# Tuning a minibinder against a DUF5076 domain-containing protein

The starting design was a 74-residue minibinder that laid its first strand alongside a strand of its target, a DUF5076 domain-containing protein from Pseudomonadota. All structures and binding effects here are model predictions, so experiments might tell a different story.

Target sequence: MKSISDRAEVSIDFPDKAYMGAFGRESGFDVKVEPDEVLLRIVRAGEERREVAVHLHYYLLGDILKELGRGLAEHGFLDDAHLHALQAGADALTQALKESKPSKG

Starting design: GPTFRMMAIENVIWVKTEAAIRAIRDRLRPGFQAFADAQDGTLEAEIERLDAPADEKGRHPYRLTFTIRKEVPQ

The predicted pose of the binder on its target:
């Protein structure tokens, strides 16, 4: 479980109000790599504890990464600090994929 | 034909009654249904009461899961 670097918001809407699961530096996140999918989990402990877990099949995750790349290329509005953070994550992912060996072709 | 789980979202929520978690499911379902439809997928919703003691306010943990499945491409 790693701490969230800044904050994240997860909205759960009700007709009368928007309920936002606000997750800050006291909250944790976890990534579990499974054979067919990735599990992304965000946890807030305490009296109003909340856990949200998202399972993403690798086909969908790939599509999400493509759409992120398209959006970033189209708009180009990230500041340097955000670019460095995203670049570091992208580099780590790219390196891991390069080091993966195909099972059998 | 054969299907695969494209996506699932689990929420573990502490509420007093099963009726309360069912109300939450019903409020969230339309958004997930719209997304499932856009993906030509099928939406499933499931509620599981977790095995833990009630908290001091009498709330019990429930796992609410929305799953979107798609047919395997041919």
């Amino acid at each position: 479980m790693k701490s969230i670097s800044d904050r994240a918001e997860v909205s759960i809407d009700f007709p009368d109000k928007a309920y936002m699961g606000a997750f800050g530096r006291e909250s944790g996140f976890d990534v579990k790599v499974e054979p067919d999918e990735v599990l992304l989990r965000i946890v807030r402990a305490g009296e109003e504890r909340r856990e949200v877990a998202v399972h993403l099949h690798y086909y969908l995750l790939g599509d999400i990464l493509k759409e992120l790349g398209r959006g970033l290329a189209e708009h180009g509005f990230l500041d340097d600090a955000h670019l460095h953070a995203l670049q570091a994550g992208a580099d780590a992912l790219t390196q891991a994929l390069k080091e993966s060996k195909p099972s059998k072709g | 034909g054969p299907t695969f789980r494209m996506m699932a979202i689990e929420n573990v929520i502490w509420v007093k009654t099963e009726a309360a978690i069912r109300a939450i499911r019903d409020r969230l379902r339309p958004g997930f249904q719209a997304f499932a439809d856009a993906q030509d997928g099928t939406l499933e919703a499931e509620i599981e009461r977790l095995d833990a003691p009630a908290d001091e306010k009498g709330r019990h943990p429930y796992r609410l899961t929305f799953t979107i499945r798609k047919e395997v491409p041919q």

Backbone hydrogen bonds joined the binder's M6, A8, E10 and V12 to the target's H57, H55, A53 and E51, respectively. Side chains along this seam added hydrophobic packing and a salt bridge. Elsewhere, L28 in the binder's first helix rested on target I12, and a binder loop met the acidic target residues E47 and E48.

Round 1. F4->K/R5->H changed the beginning of the binder's first strand, where F4 lay against target H57 and Y59, and R5 formed a salt bridge with target E37 and a hydrogen bond to H55. Predicted binding was reduced, so the start remained the working design. The model could not place this variant reliably. Losing the aromatic packing, the salt bridge or both may have been responsible.

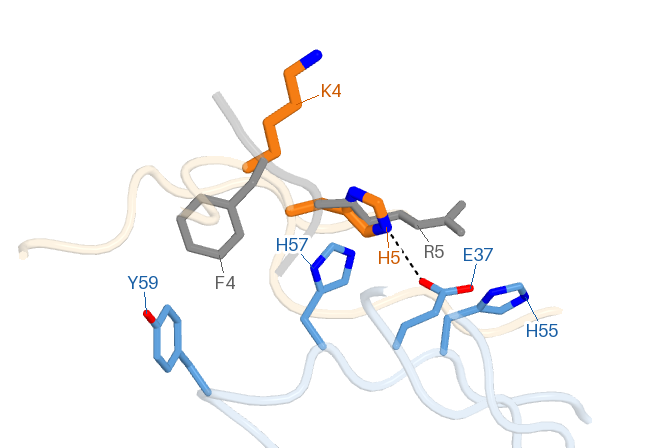
F4->K/R5->H is shown with old side chains in gray, new ones in orange, and target E37, H55, H57 and Y59 in blue. Dashes in these pictures mark polar contacts in a single prediction; the text counts only contacts that most of the models share.

Round 2. M6->G removed a first-strand side chain that touched target L60, at a position whose backbone paired with target H57. By the model, the variant was far less likely to bind, and it was dropped. No dependable pose emerged. Glycine can still make backbone hydrogen bonds, but its flexibility probably loosened the strand, and it left nothing to cover L60.

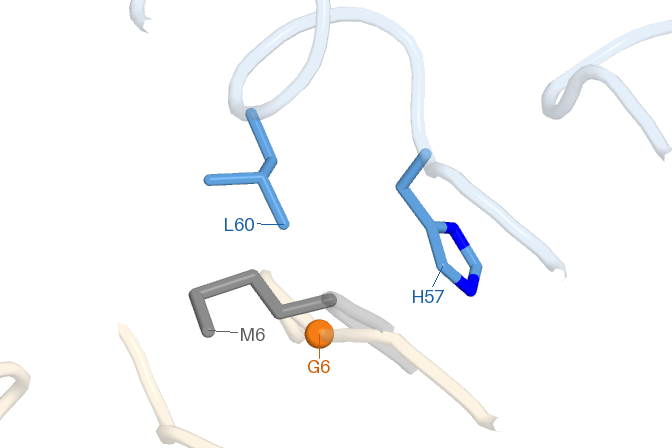
M6->G is shown with target H57 and L60.

Round 3. R5->N/E10->I replaced the binder's arginine that bridged to target E37 and its glutamate that paired with target A53 farther along the strand. Both also hydrogen-bonded to target H55. Predicted binding was greatly reduced, and the start was kept. The model found no convincing arrangement for the complex. Lost polar contacts around H55 offered a plausible explanation, though the mutations' effects could not be separated.

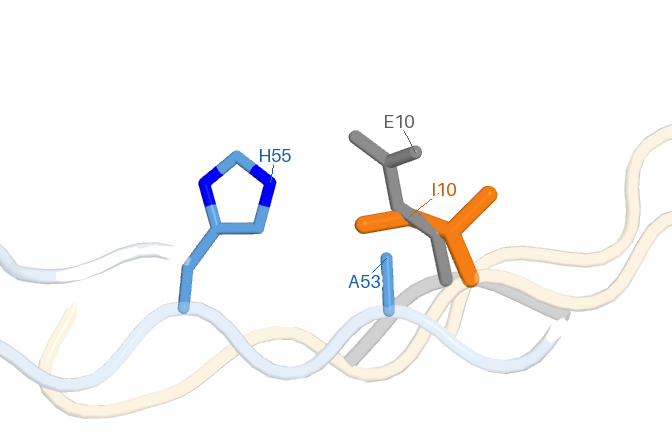
E10->I is shown with target A53 and H55.

Round 4. M7->F/E56->S altered a strand methionine that touched target L60 and a loop glutamate that sat near the like-charged target E47. Predicted binding improved, and this became the working design. The binder's F7 spread across target V54, L56 and L60, while S56 made no lasting contact. Binder I9 also reached target V52, and M6 slipped off L60. The aromatic ring probably suited this hydrophobic patch, but the gain belonged to the pair of mutations.

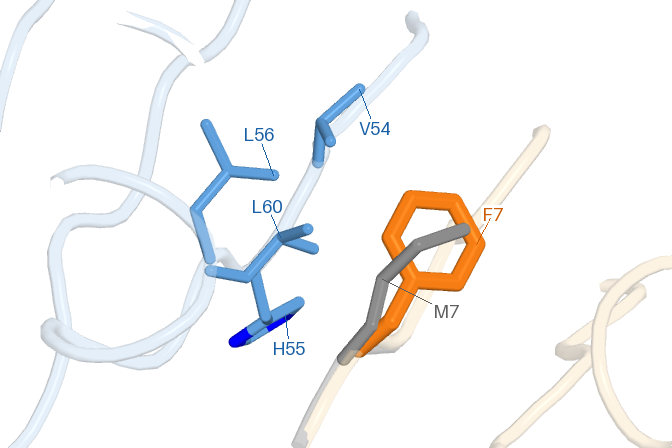
M7->F is shown with target V54, H55, L56 and L60.

Round 5. M6->L/I9->F changed the strand on either side of the binder's F7. M6 now held only its backbone bond to target H57, while I9 touched target M20, V52 and V54. The model rated the variant more likely to bind, and both mutations were carried forward. L6 kept the backbone bond and restored contact with L60, and F9 settled against target V10, I12 and V52. The binder's helix residues L28 and F35 met target I12 and L60, respectively, although its N11 and F32 left M20. Together, the mutations may have given a closer hydrophobic fit.

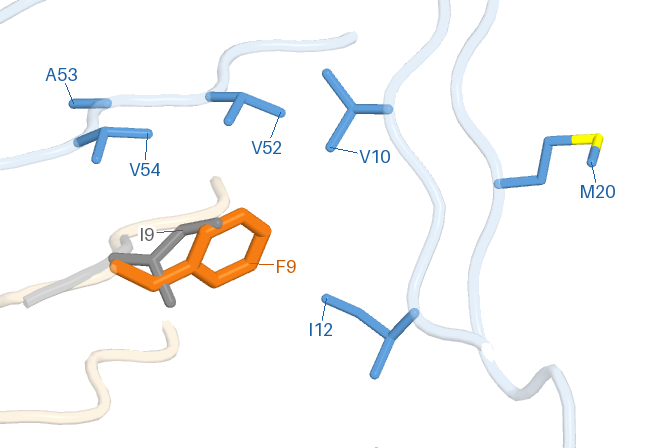
I9->F is shown with target V10, I12, M20, V52, A53 and V54.

Round 6. F4->Y/E10->M added a hydroxyl to the binder ring lying against target H57 and Y59, and replaced the strand glutamate that touched target A53 and hydrogen-bonded to H55. This reduced predicted binding and was not kept. Y4 made the same contacts as F4. M10 retained the backbone pairing with A53 and leaned on target E51 and A53, but no longer engaged H55. That missing interaction was a possible cause, although neither mutation was tested alone.

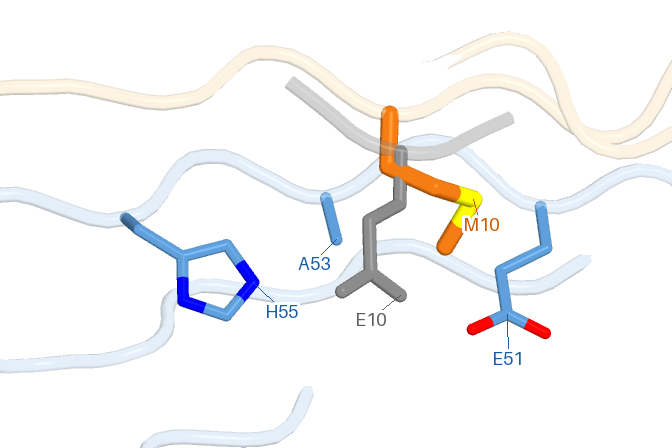
E10->M is shown with target E51, A53 and H55.

Round 7. F7->I/A8->L changed the middle of the binder's strand, where F7 covered target V54, L56 and L60, and A8 paired with and rested against target H55. Predicted binding was sharply reduced, leaving the working design in place. The variant could not be positioned with confidence. Isoleucine may have covered the patch less well, leucine may have crowded H55, or both.

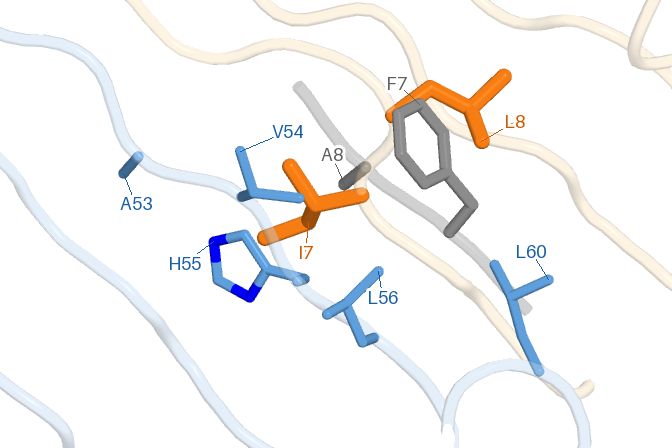
F7->I/A8->L is laid onto the earlier design's pose, with target A53, V54, H55, L56 and L60.

Round 8. D55->S replaced a binder loop aspartate that had no persistent contact with the target. It improved predicted binding and joined the working design. S55 nestled against target E47 and E48 and hydrogen-bonded to E48. The binder's W14 gained contact with E48 and a hydrogen bond to the backbone of target R49, while its F9 reached target V54. A small, neutral hydrogen-bond donor could probably approach the acidic loop more comfortably than aspartate could at this position.

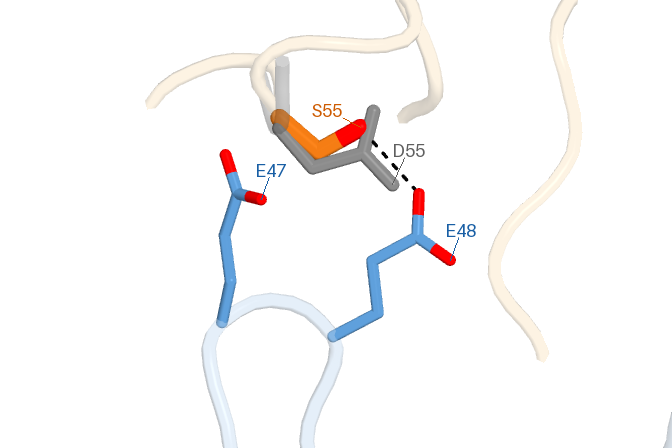
D55->S is shown with target E47 and E48, with the old binder laid onto the new pose.

Round 9. R5->P/E10->Y exchanged the strand residues that hydrogen-bonded to target H55, including the arginine that bridged to target E37. The result was less likely to bind, by the model, and was set aside. P5 only grazed target E37 and H57. Y10 kept the backbone pairing with target A53 and lay against A53 and H55, without the hydrogen bond to H55. Binder F9 lost target V54, while F32 gained target I12. The missing polar contacts probably mattered, as might proline's poor fit in a strand.

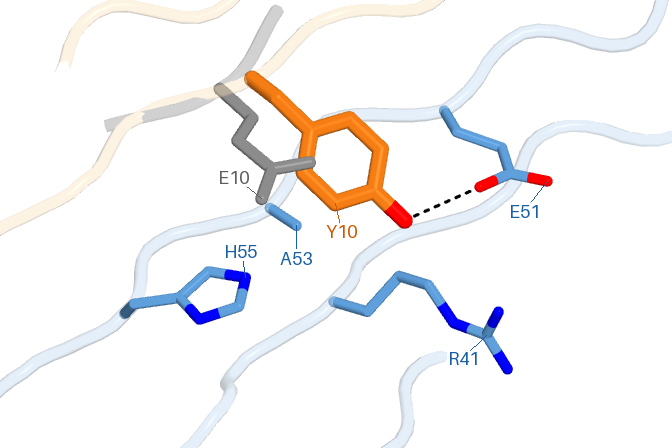
E10->Y is shown with target R41, E51, A53 and H55.

Round 10. S55->Y/S56->K put larger side chains in the binder's loop, where S55 hydrogen-bonded to target E48 and S56 by now did so to target E47. Predicted binding was greatly reduced, so the serines stayed. K56 formed a salt bridge with E48, but Y55 found no stable partner. Binder W14 shifted from E48 onto target R49 and lost its hydrogen bond to that residue's backbone. The added bulk may have disrupted a close fit that a favorable charge could not replace.

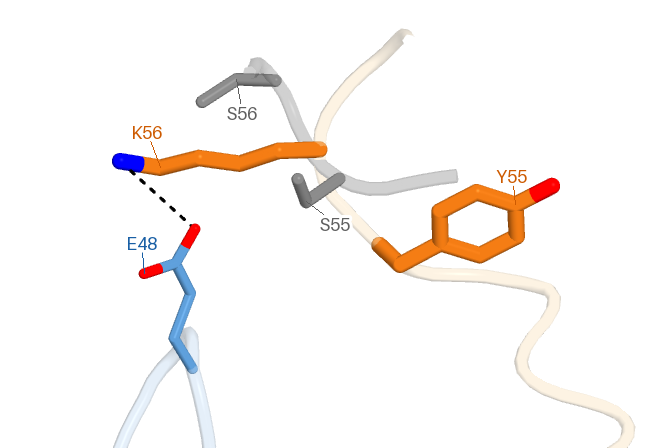
S55->Y/S56->K is shown with target E48, with the old binder laid onto the new pose.

Round 11. F7->R/E10->W replaced the strand's ring over target V54, L56 and L60, along with its glutamate beside target A53 and H55. The model judged this variant much less likely to bind, and it was discarded. R7 now paired with the backbone of H55, and W10 merely brushed target E51 and V52. Binder R5 lost H55, and L6 lost its backbone bond to target H57. The strand appeared to have slipped out of register, perhaps because of charge at the hydrophobic patch, tryptophan's bulk or both.

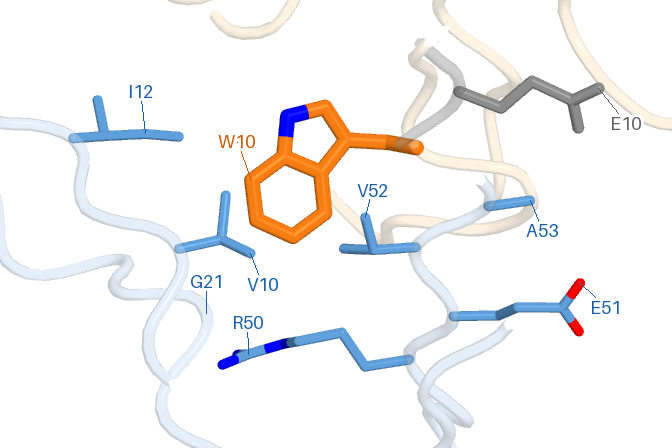
E10->W is shown with target V10, I12, G21, R50, E51, V52 and A53.

Round 12. F7->D changed only the strand residue that covered target V54, L56 and L60. Predicted binding was strongly reduced, and F7 was retained. D7 made only glancing contact with target H55 and H57. The binder's F4 came away from target Y59 and its L6 from L60, although F32 picked up target I12. This single mutation showed that position 7 mattered in its own right, probably because a short, charged side chain was a poor match for the nonpolar surface.

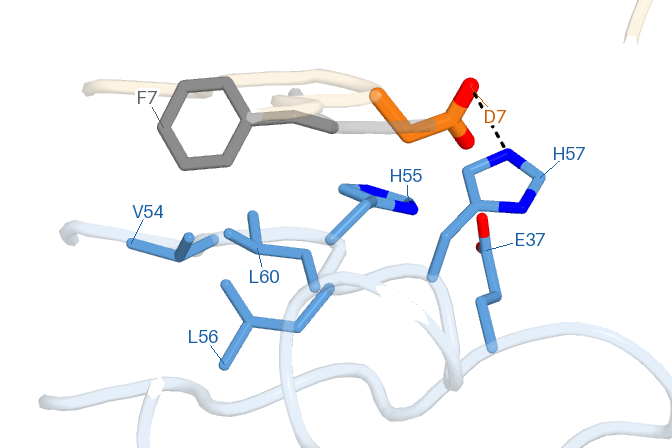
F7->D is shown with target E37, V54, H55, L56, H57 and L60.

Round 13. I13->A/R59->K trimmed a strand isoleucine touching target M20 and swapped a loop arginine that formed a salt bridge with target E48. Predicted binding was essentially unchanged, and the working design stood. A13 scarcely reached target R50, K59 touched E48 without the salt bridge, and binder F9 lost target V54. These contacts seemed to be dispensable here.

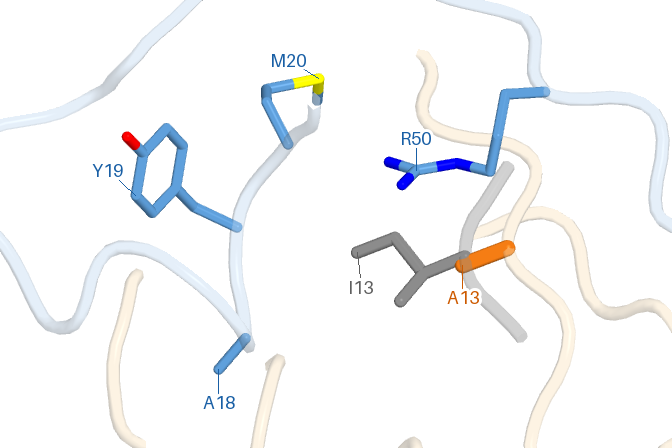
I13->A is shown with target A18, Y19, M20 and R50.

Round 14. S56->D placed a negative charge at the binder loop position that hydrogen-bonded to target E47. By the model, the variant was about as likely to bind, and it was not adopted. D56 lay against E47 and kept the backbone hydrogen bond despite their like charges, while binder F32 gained target I12. The backbone interaction may have mattered more at this position than the side chain's charge.

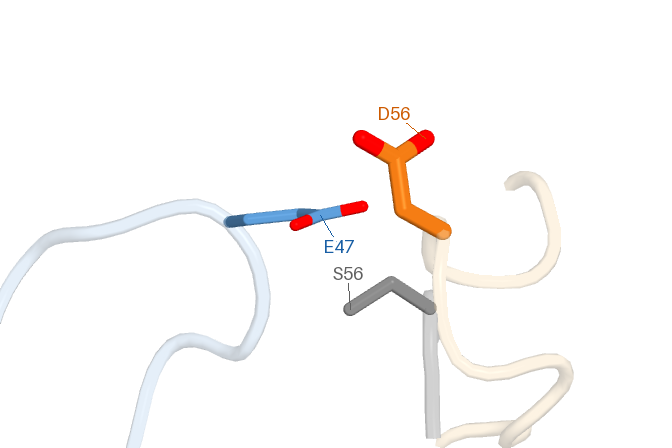
S56->D is shown with target E47.

Round 15. F4->Y/N11->E altered the binder's ring against target H57 and Y59 and a strand asparagine that only skimmed target E51 and V52. Predicted binding stayed about level, so neither mutation was kept. Y4 preserved the ring's contacts. E11 formed a salt bridge with target R50, hydrogen-bonded to Y19 and touched V52. Meanwhile, binder F9 and E10 lost their packing against target V54 and A53, respectively, so gains and losses may have cancelled.

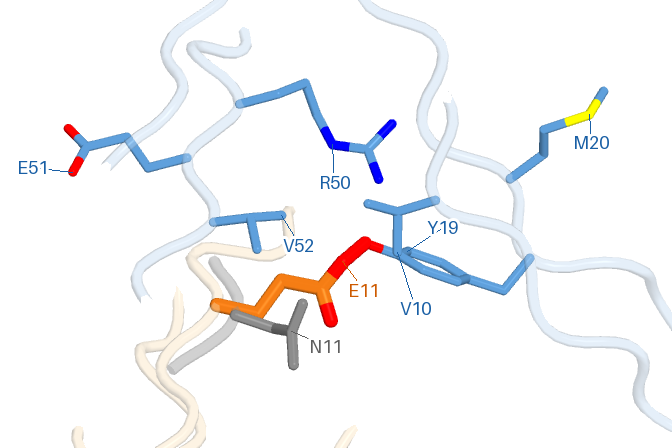
N11->E is shown with target V10, Y19, M20, R50, E51 and V52.

Round 16. W14->Y/I24->L changed a strand tryptophan that touched target E48 and hydrogen-bonded to the backbone of R49, plus a helix isoleucine resting on target F14. This left predicted binding roughly unchanged, and the working design was retained. The binder's Y14 kept the E48 contact without the hydrogen bond, L24 had no consistent partner, and I13 reached target R50. These outer positions appeared to tolerate conservative replacements.

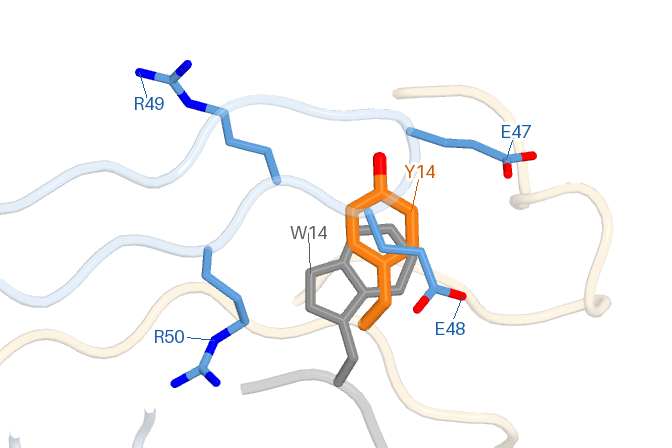
W14->Y is shown with target E47, E48, R49 and R50.

The best design overall was the one from round 8, which carried M6->L/M7->F/I9->F/D55->S/E56->S. Its interface was modelled with confidence, and its predicted binding was greatly improved over the start.

Final design: GPTFRLFAFENVIWVKTEAAIRAIRDRLRPGFQAFADAQDGTLEAEIERLDAPASSKGRHPYRLTFTIRKEVPQ

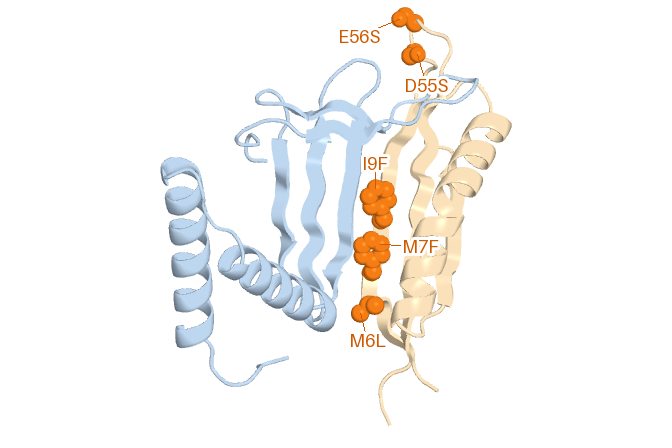
The whole final complex is shown with the target in pale blue, the binder in pale orange, and side chains that differ from the start as orange spheres.

For this target, the predictions favored a binder strand paired in register with target E51 through H57, using the backbones of binder positions 6, 8, 10 and 12. Along it, they favored hydrophobic side chains: phenylalanine at 7 over target V54, L56 and L60, and the combination of leucine at 6 and phenylalanine at 9. The best design also kept an aromatic ring at 4, a small alanine at 8, and R5 and E10 for polar contacts around target E37 and H55, although those positions were only tested in paired mutations. Facing target E47 and E48, the model preferred a small, neutral serine at binder position 55.

The predictions argued against glycine at binder position 6 and aspartate at 7. Less directly, they also argued against replacing R5 or E10, putting arginine at 7, combining isoleucine at 7 with leucine at 8, or enlarging 55 and 56 together. The mutations tried at binder positions 11, 13, 14, 24 and 59 made little difference, suggesting more freedom there, provided the paired strand and its hydrophobic contacts stayed in place.